# Designing a nanobody against a DUF4830 domain

The target is a DUF4830 domain-containing protein from Bacillales.

Target sequence: MRSKGIYFISLILLLVACSAQENEQHNKYLSEYGWHAKKLLAKETFVLKMPEELLVNYEANALFFFREYEGEEVTQFLYLLKERDTERERLKAVIYECNGEIIGGHGILPNWIPGIFRLEDKERLQEDKKI

Starting nanobody, numbered sequentially along the chain: QVQLVESGGGLVQAGGSLRLSCGASGTISSTWLVGWYRQASGKQRELVASILGLVLRAYADSVKGRFTISRDNAKNTVYLQMNSLKPEDTAVYYCKAYRATKGGTYDYWGQGTQVTVSS

The predicted pose of the binder on its target:
């Protein structure tokens, strides 16, 4: 019981440490574009392999890095941001990783469909009065 | 084996809304890529919207701002919310589920559901 309890506590500490490192890396990445994460909402891992027509569709929505990582396992991290739109709803951001390294990301505007934006576009969004 | 069944189509006035559902007989987890396609009479099938993972959504330019794709993993269902419908949205709508693994790729089509938008 105590040895299993100690092992369980040690495993939890390792998982918390990994999560803290991911948060710190992601916060740094987002902050380079002027964004600040508030909370990780979800994460999902999948094999990035898709028909050409769908790949072209994602590229038309400014997600160009997918071709480079075809066939790889990619992890998608969804964040709630501290920043809000003009209606005071918080924005979201998505970070993509492959083999523990950030390979790209984008933002999400809550009141637009699809609302996908490039992380480097903060000033343009402000000028367009979307945030 | 996965079978997909679309529902929610019908006749609607321009400016109206419909929600299409794509239900699956097997699990279509968030790791599946799901797309909605449409085919108007005499035209080629075109991609309308897609969702991969939790939130990676993309849309054809003709439907941006009006259509929303979403996923409910608990119900094993993908939705297409269609707002501000126009007569040019009239088509048979199909869902397609696609999964890639290291061992291979799989795709499945639904039978389609008719959407008719009257002027």
């Amino acid at each position: 019981m105590r040895s299993k309890g100690i092992y369980f506590i040690s495993l939890i500490l390792l998982l918390v440490a990994c999560s803290a490192q991911e948060n710190e890396q992601h916060n740094k990445y987002l902050s380079e574009y002027g964004w600040h994460a508030k909370k990780l909402l979800a994460k999902e891992t999948f094999v990035l392999k898709m028909p050409e027509e769908l790949l072209v569709n994602y590229e038309a929505n400014a997600l160009f890095f997918f071709r480079e990582y075809e066939g790889e396992e990619v992890t998608q991290f969804l964040y709630l941001l501290k920043e809000r739109d003009t209606e005071r709803e918080r924005l979201k951001a998505v970070i993509y990783e492959c083999n523990g390294e950030i390979i790209g990301g984008h933002g999400i505007l809550p009141n637009w469909i699809p609302g996908i934006f490039r992380l480097e576009d903060k000033e343009r969004l402000q000028e367009d009065k979307k945030i | 084996q996965v079978q997909l069944v679309e529902s929610g189509g019908g006749l609607v006035q321009a400016g109206g809304s419909l929600r299409l559902s794509c239900g699956a007989s097997g699990t279509i987890s968030s790791t599946w890529l799901v797309g909605w396609y449409r085919q108007a009479s005499g035209k080629q099938r075109e991609l309308v919207a897609s969702i991969l993972g939790l939130v990676l959504r993309a849309y054809a330019d003709s439907v941006k701002g009006r259509f929303t794709i979403s996923r409910d993993n608990a119900k094993n269902t993908v939705y297409l919310q269609m707002n501000s419908l126009k007569p040019e949205d009239t088509a048979v709508y199909y869902c397609k589920a696609y999964r890639a693994t290291k061992g291979g790729t799989y795709d499945y089509w639904g039978q389609g559901t008719q959407v008719t938008v009257s002027s």

All structures and outcomes here are computed predictions, not laboratory measurements.

1. The candidate T31R+Y98E ranks higher than the starting design. In the binder's CDR1, T31 only packs against target F46. Arginine keeps that contact and adds a salt bridge to target E44 and a hydrogen bond to the backbone of target T45, although binder S30 loses its hydrogen bond to E44. A long, positive side chain plausibly suits this acidic spot on a strand. In CDR3, Y98 rests on target P51, whereas glutamate finds no steady partner. The new contacts point toward R31, but neither replacement is tested alone. Both are carried forward in the running best.

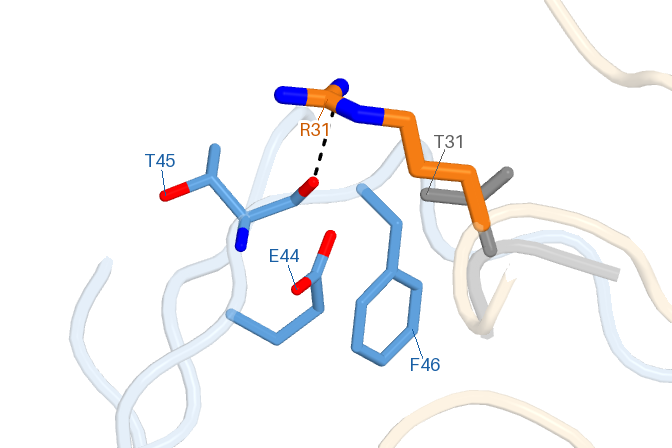
T31R beside target E44, T45 and F46, with the old side chain in gray, the new one in orange and target residues in blue. The close-ups each come from a single predicted structure, whose polar contacts are dashed; the text follows the consensus of the predictions, so the two can differ.

2. G53T+L56Y ranks far below the running best. Both positions lie in the binder's CDR2, where G53 grazes target F46 and Q76, and L56 nestles among target F46, M50, Y58 and F66. The candidate has no reliable predicted placement, so its contacts cannot be read. Tyrosine may be too bulky for the hydrophobic site that leucine fills, or threonine may restrict a loop that depends on glycine's flexibility.

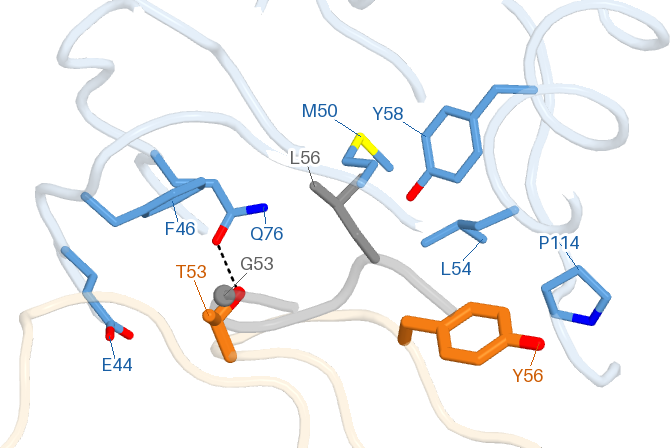
L56Y and G53T with target residues including F46, M50, Y58 and Q76.

3. With R31S+R57E, the modelled interaction is essentially unchanged. Serine at binder position 31 still touches target F46 but gives up the salt bridge to target E44 and the bond to target T45. Meanwhile, binder S30 recovers its hydrogen bond to E44. In CDR2, glutamate at 57 retains the backbone hydrogen bond to target Y58 and adds one to target N57. These gains may offset the losses, which suggests that the salt bridge is dispensable in some settings. The running best stays as it is.

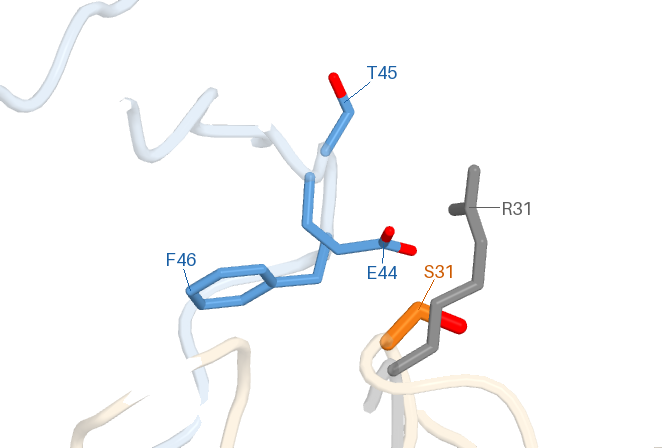
R31S next to target E44, T45 and F46.

4. L33E+A100L is expected to hurt badly. In the running best, L33 of CDR1 lies against target P51, and A100 of CDR3 against target V47 and K49. The prediction cannot settle on a binding arrangement for the candidate. Glutamate brings a charge to a nonpolar contact, and leucine needs more room than alanine, so either could be responsible.

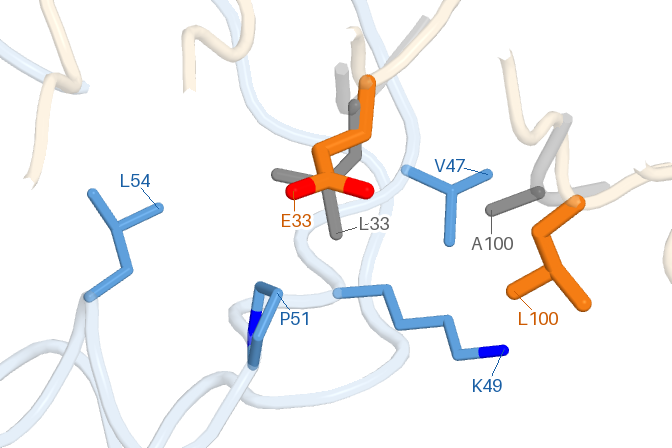
A100L and L33E near target V47, K49, P51 and L54.

5. The modelled interaction gets weaker with R31Q+V55I. Glutamine at binder position 31 preserves the bond to the target's T45 backbone and the packing on F46, but being neutral, it cannot form the salt bridge with E44. In CDR2, V55 sits on the target's strand residues L78, V94 and I108 and makes a backbone hydrogen bond to target Y58. Isoleucine keeps only the V94 and I108 contacts, perhaps because its extra carbon shifts the loop. Both positions lose something, and the blame cannot be divided.

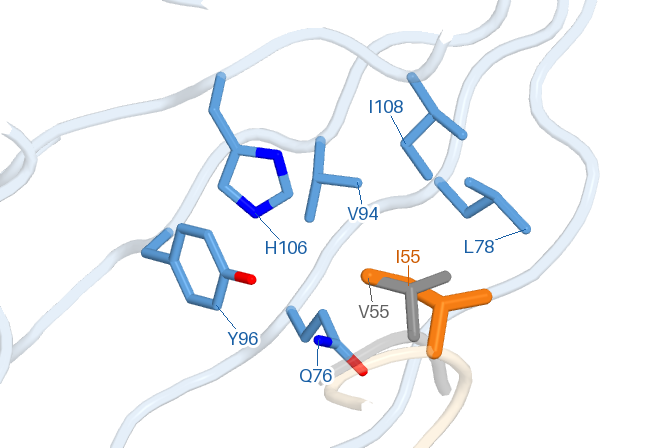
V55I among target residues including L78, V94 and I108.

6. L54T+R57L ranks much lower, and no trustworthy complex emerges. The binder's L54, in CDR2, normally lies across target A42, K43, E44 and Q76, with a backbone hydrogen bond to Q76. Leucine can cover the nonpolar stems of these mostly polar side chains, and the shorter threonine probably covers less. Binder R57 bonds to target Y58 through backbone, so its contacts do not reveal what leucine would change there.

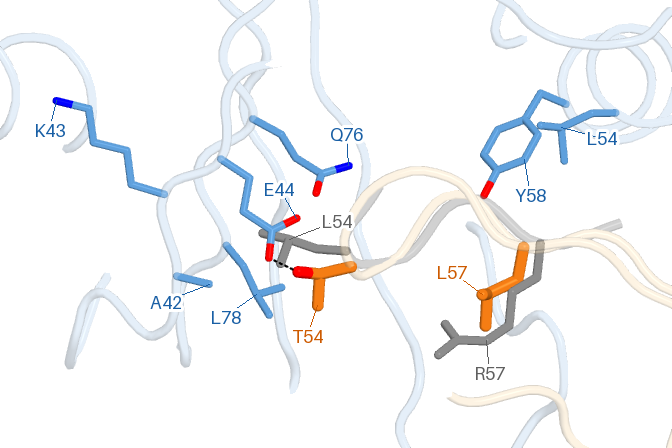
L54T and R57L with target residues including A42, K43, E44, Y58 and Q76.

7. R31I+R57D falls below the running best. Isoleucine at binder position 31 has no lasting contact, so arginine's interactions with target E44, T45 and F46 all disappear, and binder S30 also leaves E44. Aspartate at 57 exchanges the backbone bond to target Y58 for one to target N57. New packing appears elsewhere, including binder W32 on target F46, without making up the difference. Unlike candidate 3, this one has no substitute bond to E44, which may explain its poorer result.

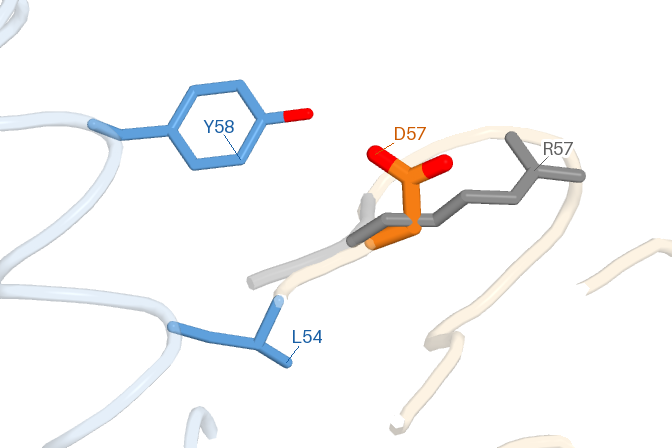
R57D beside target L54 and Y58.

8. For R31W+Y59L, the modelled interaction gets much weaker, with no dependable position for the nanobody. Tryptophan cannot reproduce the charge pairing of binder R31 with target E44, and its rigid rings may fit poorly there. In CDR2, leucine displaces a tyrosine that packs on target I113. How much each replacement contributes is unknown.

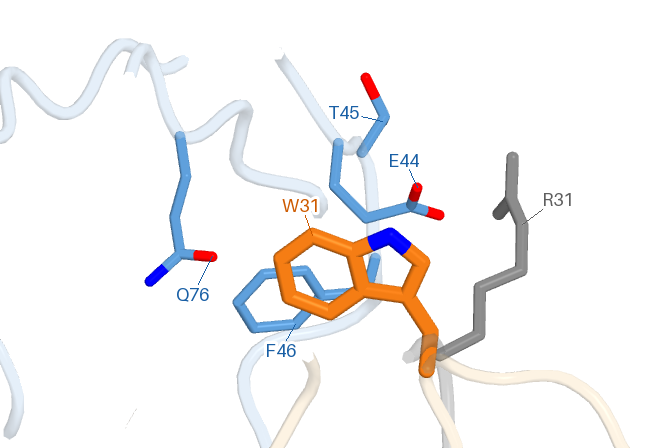
R31W near target E44, T45, F46 and Q76, with the variant laid onto the earlier design's pose.

9. R31I+L56Y is expected to hurt severely, and the binding geometry is left uncertain. It removes the binder's salt bridge to target E44 and puts a larger ring with a polar tip into the site formed by target F46, M50, Y58 and F66. Isoleucine at 31 still allows a defined complex in candidate 7, whereas neither candidate with tyrosine at 56 yields one. Suspicion therefore falls mainly on L56Y.

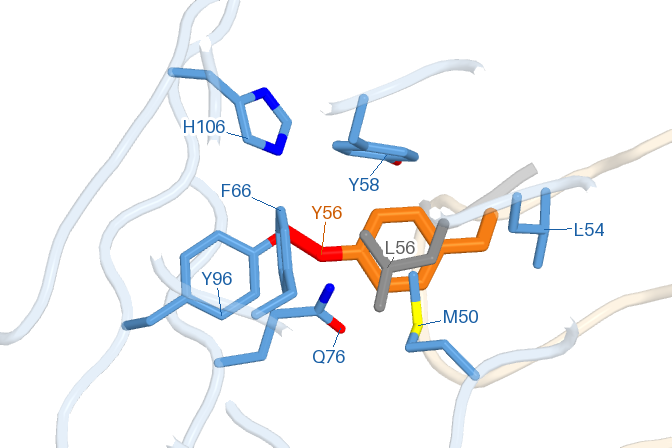
L56Y among target residues including M50, Y58, F66 and Y96.

10. V55I+A100E ranks far lower and produces no convincing arrangement of the two chains. Binder V55 normally rests on target L78, V94 and I108, and binder A100 on target V47 and K49. Since V55I still permits a defined complex in candidate 5, glutamate at 100 may add to the damage. A nearby lysine does not guarantee a salt bridge, and this site may simply lack room for more than alanine.

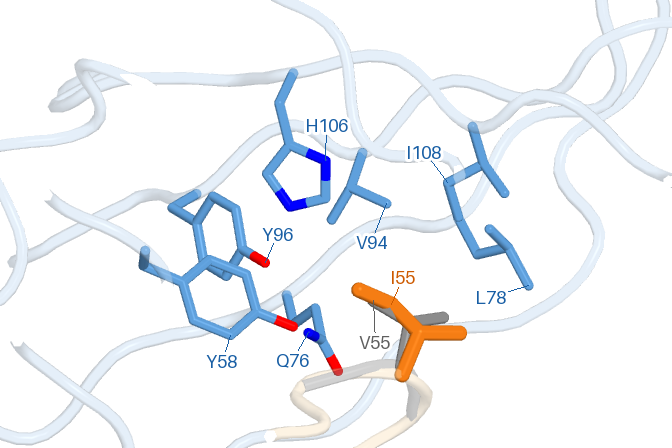
V55I with target residues including Y58, L78, V94 and I108.

11. With A58G+T105S, the modelled interaction gets much stronger. In CDR2, A58 packs on L54 and N57 of a target helix, and glycine only brushes them. In CDR3, serine at 105 makes as little contact with target K49 as threonine does. The gains appear elsewhere: binder R31 now packs on target E44, framework L47 on target P51, and binder E98 on target K49. Each replacement removes a methyl group, which may let the nanobody settle more snugly, although the local contacts do not explain so large a gain. Both are carried forward in the new running best.

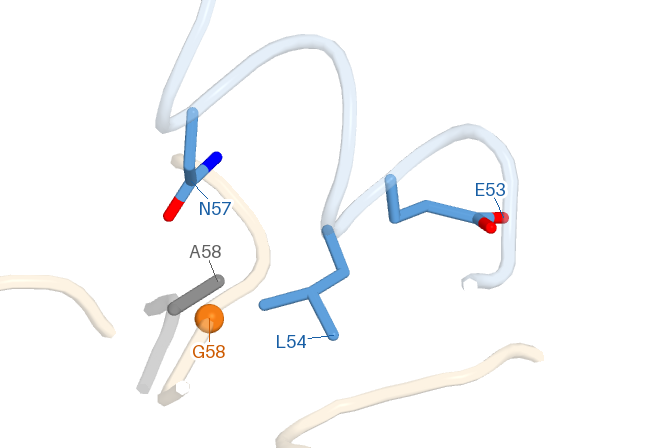
A58G facing target E53, L54 and N57.

12. L56I+Y59R ranks far below this running best, and its placement is unreliable. Isoleucine is as hydrophobic as binder L56 but branches closer to the backbone, so it may fit differently among target F46, M50, Y58 and F66. Binder Y59 now makes a backbone hydrogen bond to target N57, and arginine could disturb it indirectly. The two effects cannot be separated.

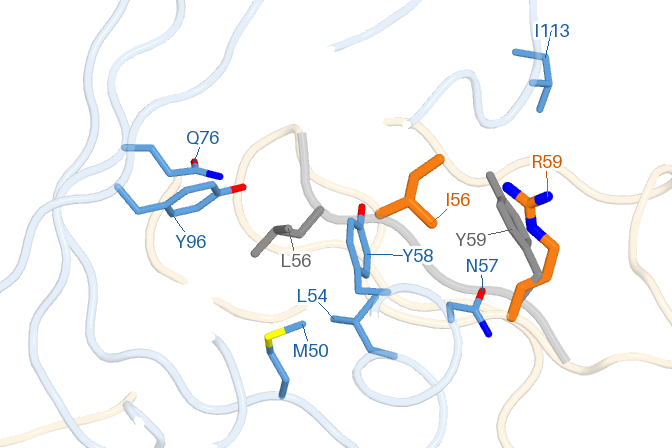
L56I and Y59R near target M50, N57, Y58 and I113, with the variant laid onto the earlier design's pose.

13. L52G+L56T weakens the modelled interaction greatly. Glycine at CDR2 position 52 loses leucine's packing on target F46. Threonine at 56 still meets target Y58 and gains hydrogen bonds to target Q76 and Y96, but abandons target F46, M50 and F66. Next door, binder V55 picks up target L78 while losing target V94 and its backbone bond to Y58. The new hydrogen bonds appear to be poor compensation for the lost hydrophobic packing.

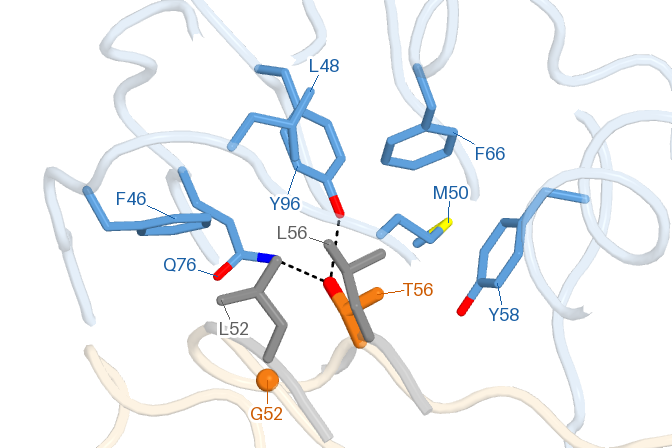
L56T and L52G with target residues including F46, M50, Y58, Q76 and Y96.

14. G53H+V55T is expected to hurt considerably, and no clear binding mode is found. Histidine adds a ring where binder G53 only skims target F46 and Q76. Threonine resembles binder V55 in shape but offers a hydroxyl to the nonpolar target residues V94 and I108. Crowding, the burial of a polar group, or both could account for the result.

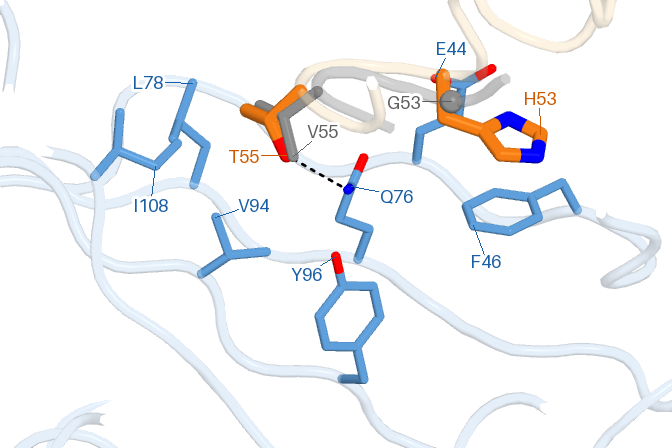
V55T and G53H near target residues including F46, Q76, V94 and I108.

15. The modelled interaction gets far weaker with L52P+L56P, which leaves the nanobody without a credible position. Both binder leucines pack on target F46, and L56 also reaches target M50, Y58 and F66. Proline has less reach, constrains the backbone and lacks an amide hydrogen. A pair of them probably distorts CDR2 as well as stripping its packing.

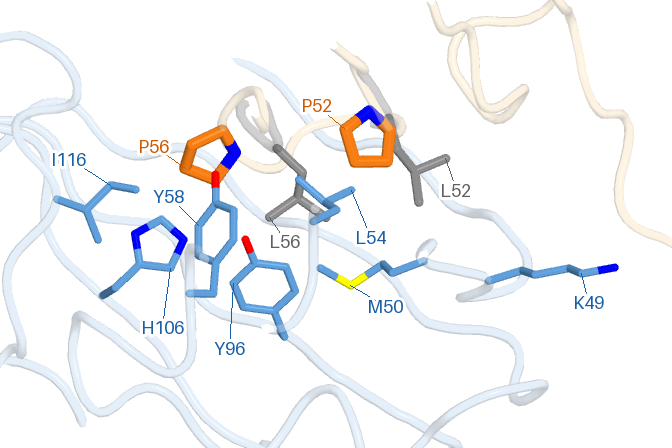
L56P and L52P near target M50, L54, Y58 and Y96, with the variant laid onto the earlier design's pose.

16. G53K+L54F ranks much lower, again without a believable complex. Lysine puts a long, charged side chain at binder position 53, beside target F46 and Q76. Phenylalanine puts a rigid ring where binder L54 follows target A42, K43, E44 and Q76. Either could dislodge the loop. Threonine, histidine and lysine at 53 all accompany large losses, which suggests a need for glycine, though none is tested alone.

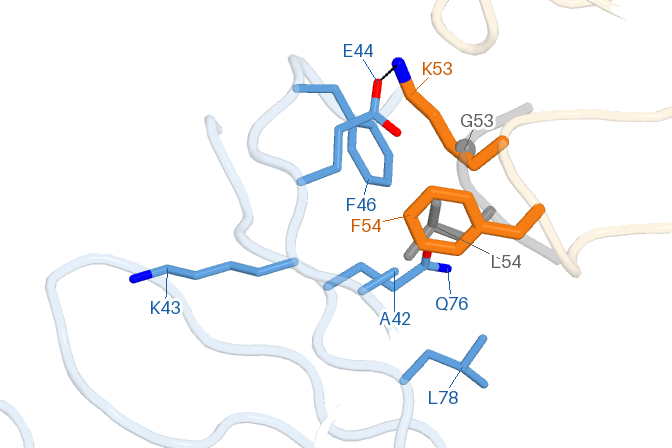
L54F and G53K beside target A42, K43, E44, F46 and Q76.

The best design overall is candidate 11, carrying T31R+A58G+Y98E+T105S. It ranks far above the start, and its interface is predicted with confidence.

Final sequence: QVQLVESGGGLVQAGGSLRLSCGASGTISSRWLVGWYRQASGKQRELVASILGLVLRGYADSVKGRFTISRDNAKNTVYLQMNSLKPEDTAVYYCKAERATKGGSYDYWGQGTQVTVSS

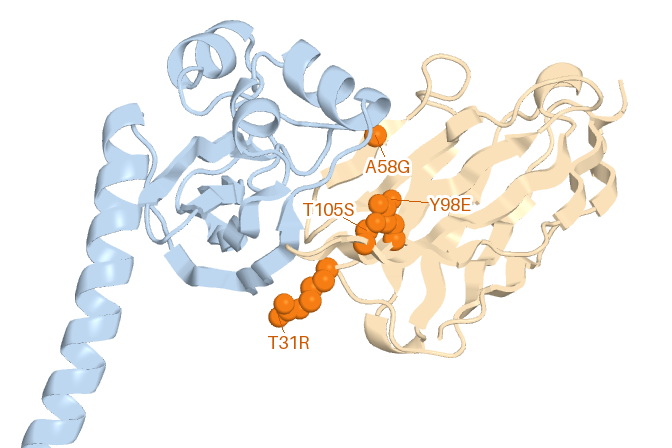
The whole final complex, with the target in pale blue, the binder in pale orange and side chains that differ from the start as orange spheres.

For this target, the predictions favor a hydrophobic CDR2 at the center of the interface. Binder L52 and L56 cover target F46, with L56 also reaching M50, Y58 and F66. Binder V55 sits on target V94 and I108, and binder L54 follows the target's strand from A42 to E44. Backbone hydrogen bonds link this loop to target Q76, Y58 and N57.

Around that center, the favored design pairs opposite charges: binder R31 with target E44, and binder E98, which forms a salt bridge in the final complex, with target K49. Serine at 31 is tolerated alongside R57E. Binder L33 and L47 supply nonpolar contact with target P51, while the small residues G53, G58, A100 and S105 complete the binder's side.

The predictions argue against polar residues, prolines or altered shapes at binder positions 52 and 54 to 56, larger side chains at 53 or 100, and bulky hydrophobic ones at 31. Replacing L33 or Y59 also accompanies large losses. Because every candidate carries a pair of replacements, these preferences for individual positions remain inferences.